# Mutating a minibinder against an HTH cro/C1-type domain

The target was an HTH cro/C1-type domain-containing protein from Alphaproteobacteria.

Target sequence: MTPSQCRAARALVAMSQDRLAEASGVAKRTIASFEKEGRQPYERTIAALRDALESAGVEFIAENGGGAGVRLKNGVE

Starting binder: SLEDMLNYILRKIEEFFSVDKKDKKRKNKIFDEGLKAMNQYLNALDDELDKISSSKEKKEFDKYIDSIFDELEEILGEMDKELNQ

All structures were modeled, and every outcome is a prediction drawn from them, not a measurement.

## 1. N28W/L83Q

The starting binder was the first template, the design to mutate and compare against. Its N28, in helix 2, hydrogen-bonded to target R44, which L83, in helix 3, only grazed. N28W/L83Q was predicted to be neutral and was not kept. The variant could not be placed reliably, leaving its contacts unknown.

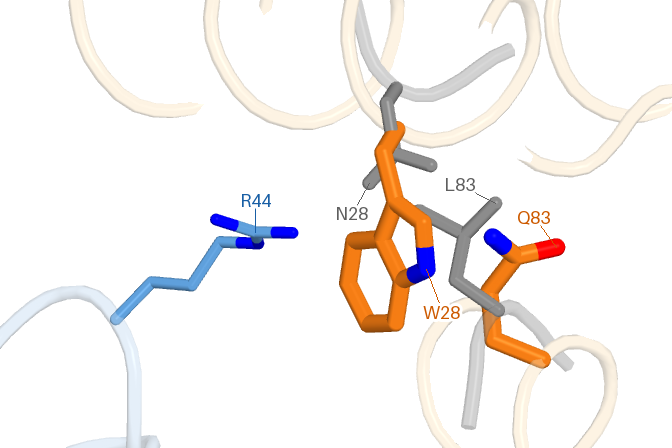
N28W/L83Q near target R44, with old side chains gray, new ones orange and target residues blue. Only one of the repeated predictions is pictured each time, with dashes for its possible hydrogen bonds; the discussion ignores those that don't recur across predictions.

## 2. I65E/L83W

Binder I65, in helix 3, lay against target R29, while L83 was peripheral. I65E/L83W was computed to be unfavorable. No dependable complex emerged to show whether the glutamate reached the arginine.

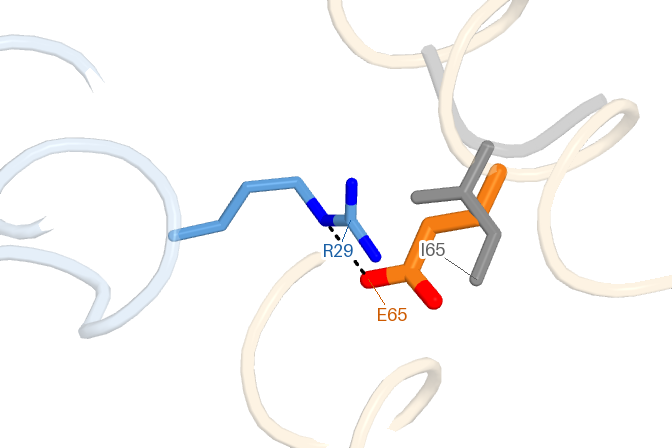
I65E beside target R29.

## 3. D62K/I65P

Both mutated residues met target R29, D62 through a salt bridge and I65 through packing. The variant was less likely to bind, by the model. Its geometry was uncertain, but lysine could repel arginine, and proline could disrupt helix 3.

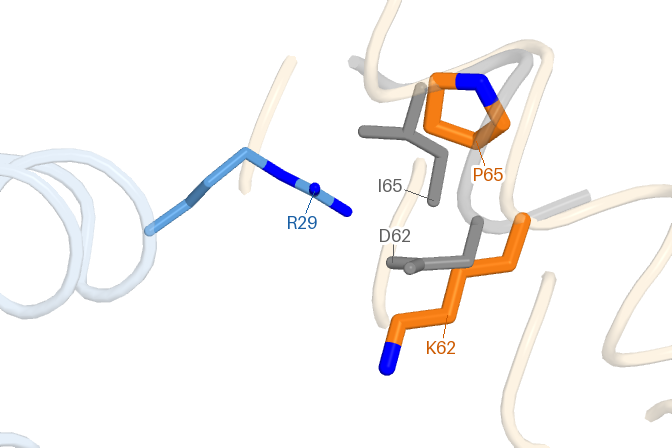
D62K/I65P around target R29.

## 4. I65W/G77L

These mutations enlarged I65, which touched target R29, and G77, whose backbone in helix 3 hydrogen-bonded to target Y42. The result was a predicted loss. Crowding was possible, though no reliable structure supported that explanation.

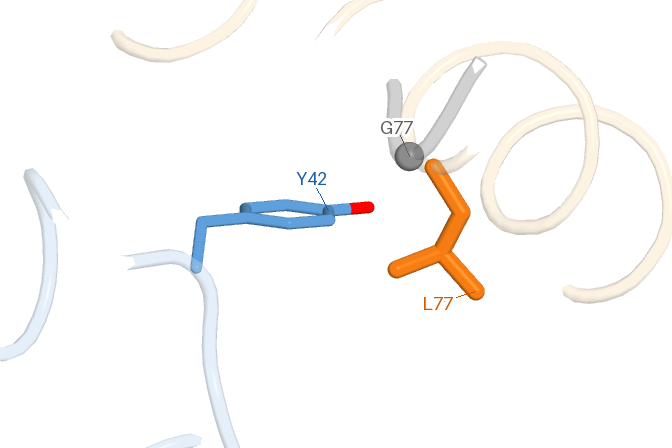
G77L next to target Y42.

## 5. D66Q/G77L

G77L, facing target Y42, was now paired with D66Q, which removed the charge from a salt-bridge partner of target R29. The score was essentially unchanged, and the template stayed. Q66 hydrogen-bonded to R29 and L77 rested against Y42. Leucine thus seemed tolerable, casting suspicion on I65W in variant 4.

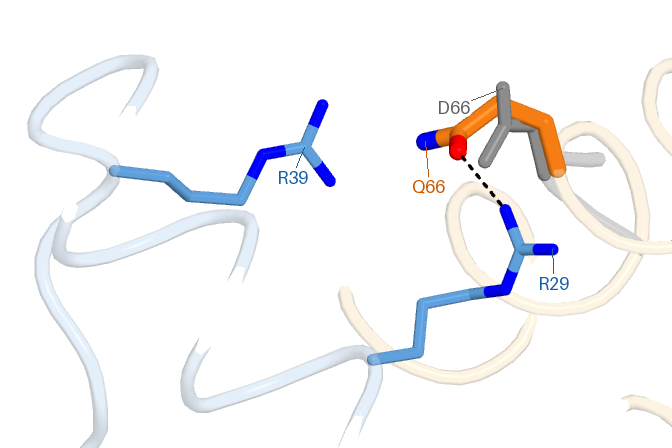
D66Q with target R29 and R39.

## 6. E73M/G77S

Binder E73, in helix 3, engaged target Y42 through packing and through backbone and side-chain hydrogen bonds; G77 added its own backbone bond. E73M/G77S was predicted to be deleterious. The new contacts were unresolved, although methionine's poor hydrogen bonding may have contributed.

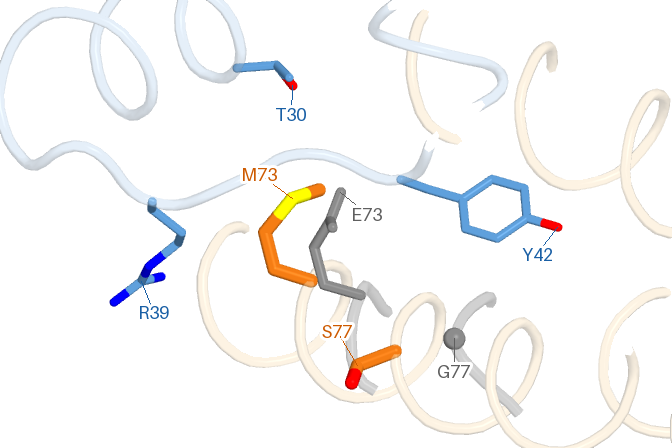
E73M/G77S with target T30, R39 and Y42.

## 7. L76F/G77F

Phenylalanine replaced both L76 and G77, neighbors in contact with target Y42. The model rated the variant level with the template, which was retained. Both rings packed against Y42. Binder L35 gained contact with target R44 while binder F69 lost target R39, so the changes may have canceled.

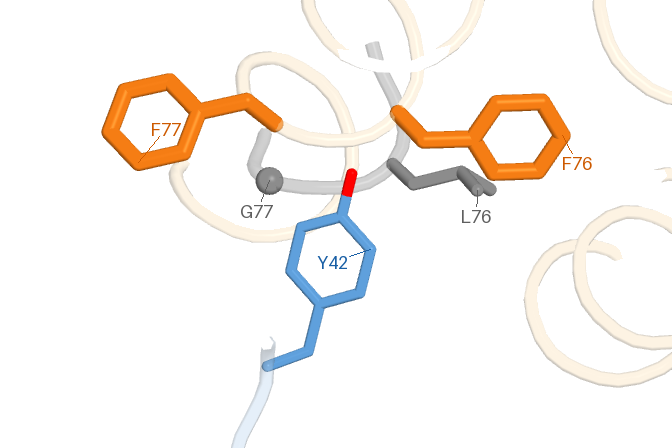
L76F/G77F around target Y42.

## 8. D62W/D70W

In helix 3, D62 and D70 formed salt bridges with target R29 and R39, respectively. The double tryptophan variant was inferior by the score. It had no trustworthy placement, but trading two charge pairs for bulky rings was a plausible cause.

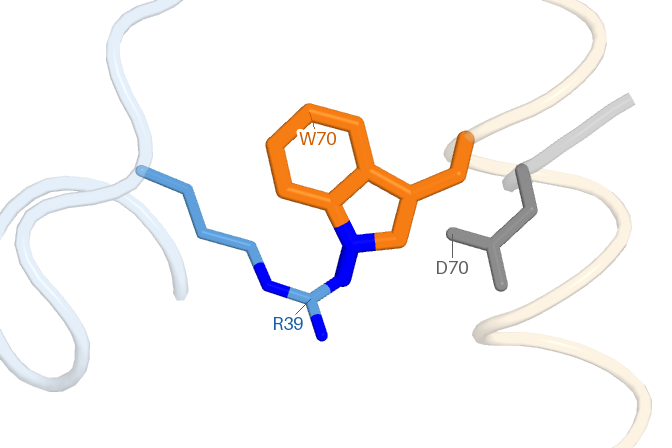
D70W beside target R39.

## 9. D32Q/F69Y

Binder D32, in helix 2, formed a salt bridge with target R44, and F69, in helix 3, leaned on target R39. A predicted loss followed D32Q/F69Y. Without a reliable structure, neither the missing charge nor the added hydroxyl could be singled out.

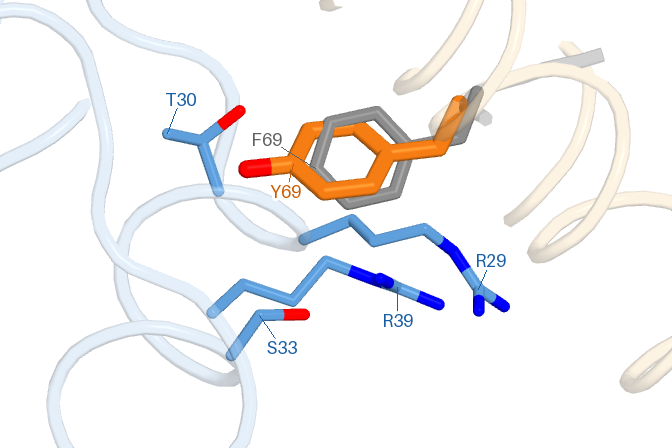
F69Y among target R29, T30, S33 and R39.

## 10. D46E/L76F

D46E lengthened a helix 2 acid paired with target R29, and L76F enlarged a residue touching target Y42. The combination was predicted to be beneficial and became the template. E46 kept the salt bridge and reached target K28, while F76 lay against Y42. Binder L35 also met target R44, and binder N43 hydrogen-bonded to the backbone of target V26. Longer reach and aromatic packing may both have helped; neither mutation was tested alone.

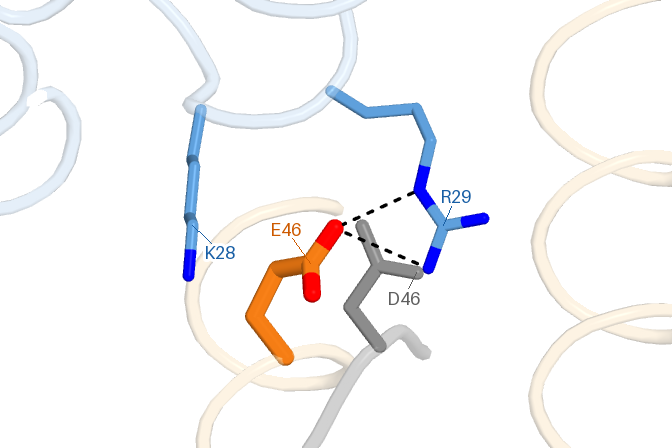
D46E with target K28 and R29.

## 11. K59E/E73Y

In the new template, K59 of helix 3 had no persistent target contact, whereas E73 touched target R39 and hydrogen-bonded through its backbone to target Y42. K59E/E73Y was computed to be favorable, and both mutations were carried forward. Y73 preserved those contacts, packed against Y42 and hydrogen-bonded to the backbone of target Q40. Its ring and hydroxyl offered a plausible explanation, although E59, still without a steady partner, might have complemented the site's positive charge from a distance.

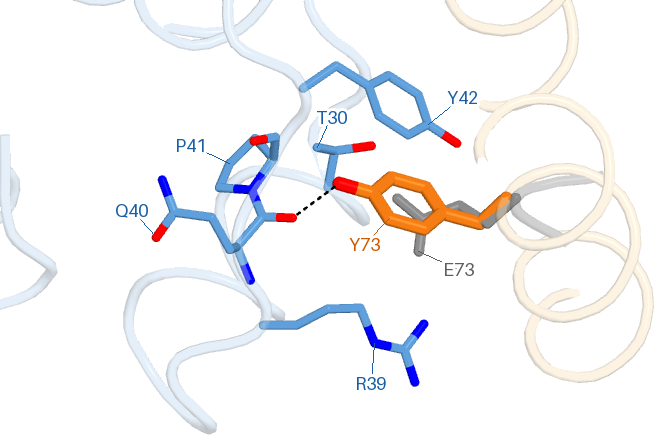
E73Y among target T30, R39, Q40, P41 and Y42.

## 12. N39Y/S53E

Binder N39, in helix 2, covered the target loop of G25, V26 and A27, hydrogen-bonding to the A27 backbone. S53, in a binder loop, made no lasting target contact. N39Y/S53E was neutral by prediction and was set aside. Y39 still covered the loop, also reached target T30 and T45, and hydrogen-bonded to T45 instead of A27. E53 found no partner. The contacts did not explain why broader packing brought no gain.

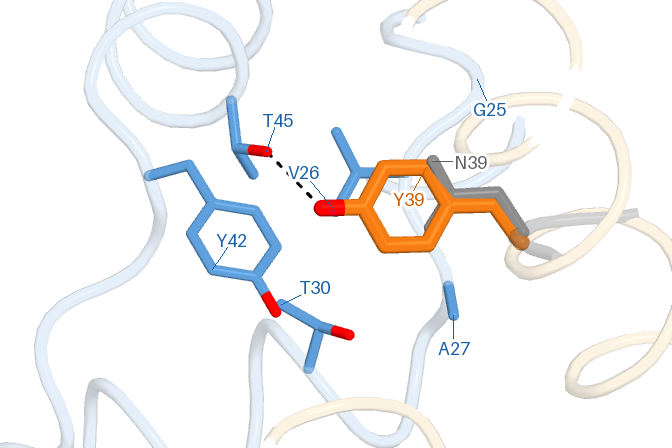
N39Y with target G25, V26, A27, T30 and T45.

## 13. F69L/Y73D

These mutations removed two binder rings: F69, now touching target R29, T30, S33 and R39, and Y73, engaging target R39, Q40 and Y42. The variant was far less likely to bind, by the model. L69 only brushed those four partners. D73 formed a salt bridge with R39 and hydrogen bonds with Y42, but lost the packing and the Q40 bond. At target R44, binder N28 gained a backbone hydrogen bond and L35 lost contact. New polar contacts apparently could not replace the aromatic surface.

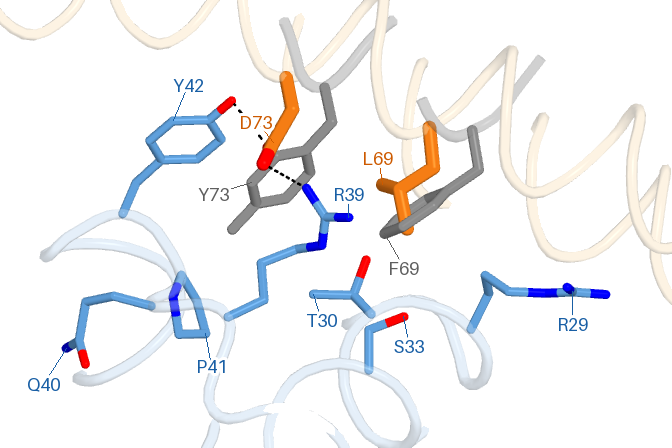
F69L/Y73D facing target R29, T30, S33, R39, Q40 and Y42.

## 14. N28D/L35E

In helix 2, N28 hydrogen-bonded to target R44, and L35 packed against target Y42 and R44. Making both acidic produced little predicted change, so the template stood. Binder D28 and D80 formed salt bridges with R44, E35 hydrogen-bonded to Y42, and Y73 engaged target T30. Losses may have offset these gains: D32 and residue 35 stopped packing against R44, D62 lost a backbone bond to target R29, and F69 left target S33.

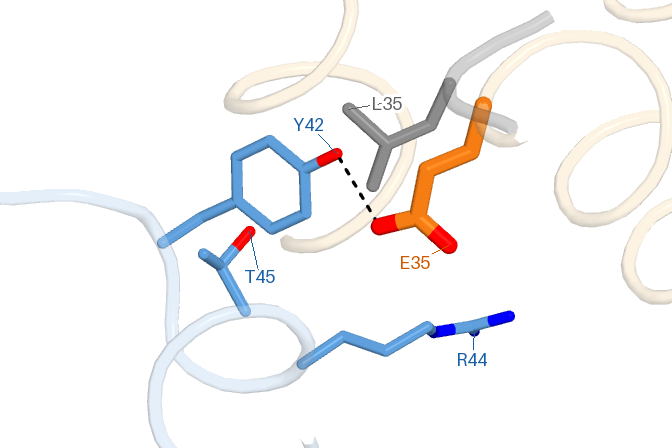
L35E near target Y42, R44 and T45.

## 15. G77S/D80Y

Both helix 3 positions met target Y42, G77 by its backbone and D80 by packing. G77S/D80Y was computed to be unfavorable. Both contacts survived and S77 added a hydrogen bond, leaving the loss unexplained. Serine here also accompanied the loss in variant 6, but was never isolated.

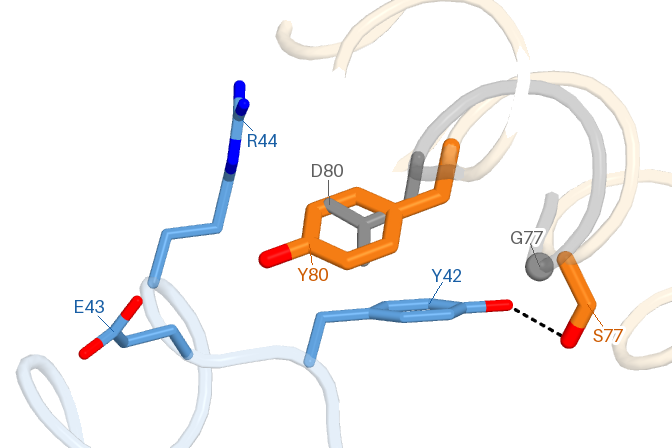
G77S/D80Y beside target Y42, E43 and R44.

## 16. M38A/N39Y

N39Y returned at the position covering target G25 to A27, this time with M38A, which shortened a helix 2 neighbor lacking steady target contact. The result was a large predicted gain, and both mutations were kept. Y39 made the same contacts as in variant 12, and A38 made no stable ones. The different outcomes therefore pointed to the partner mutations: alanine may have let the tyrosine settle better or helped independently, or S53E may have masked a benefit earlier.

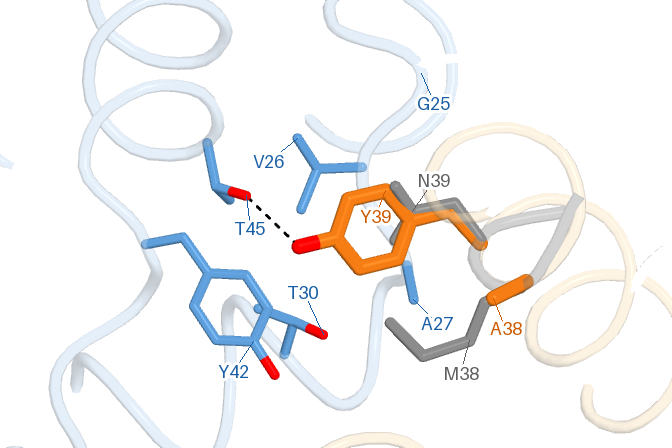
M38A/N39Y with target G25, V26, A27, T30 and T45.

## The final design and what the predictions favor

Variant 16 was the best overall, carrying M38A/N39Y/D46E/K59E/E73Y/L76F. It was far superior to the start by the score, and its interface was modeled with confidence.

Final binder: SLEDMLNYILRKIEEFFSVDKKDKKRKNKIFDEGLKAAYQYLNALEDELDKISSSKEKEEFDKYIDSIFDELYEIFGEMDKELNQ

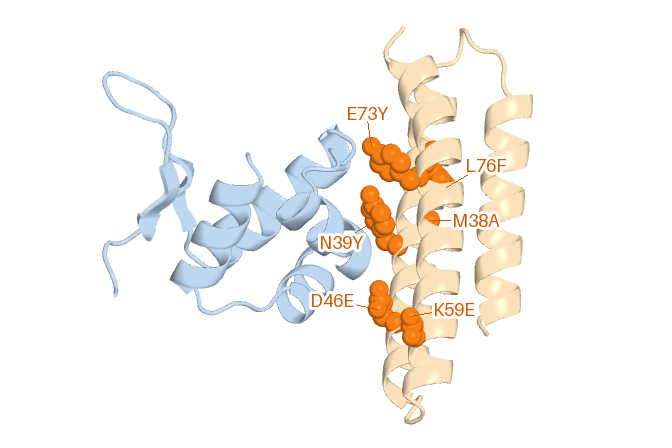
The final complex, with the target pale blue, the binder pale orange and mutated side chains as orange spheres.

The predictions favor aromatic packing flanked by acids. Binder Y39 covers the target's G25 to A27 loop and bonds to T45, scoring best alongside alanine at 38. Binder F69 spans target R29, T30, S33 and R39, while Y73 and F76 join F31 and L35 around target Y42. Acids suit the target's arginines: binder positions 46, 62 and 66 for R29, 70 for R39, and 32 for R44.

Because mutations came in pairs, single-position advice is tentative. The predictions argue most strongly against removing the rings at 69 and 73 together. They also disfavored every variant that replaced I65, removed the acid at 32, 62 or 70, or put serine at 77.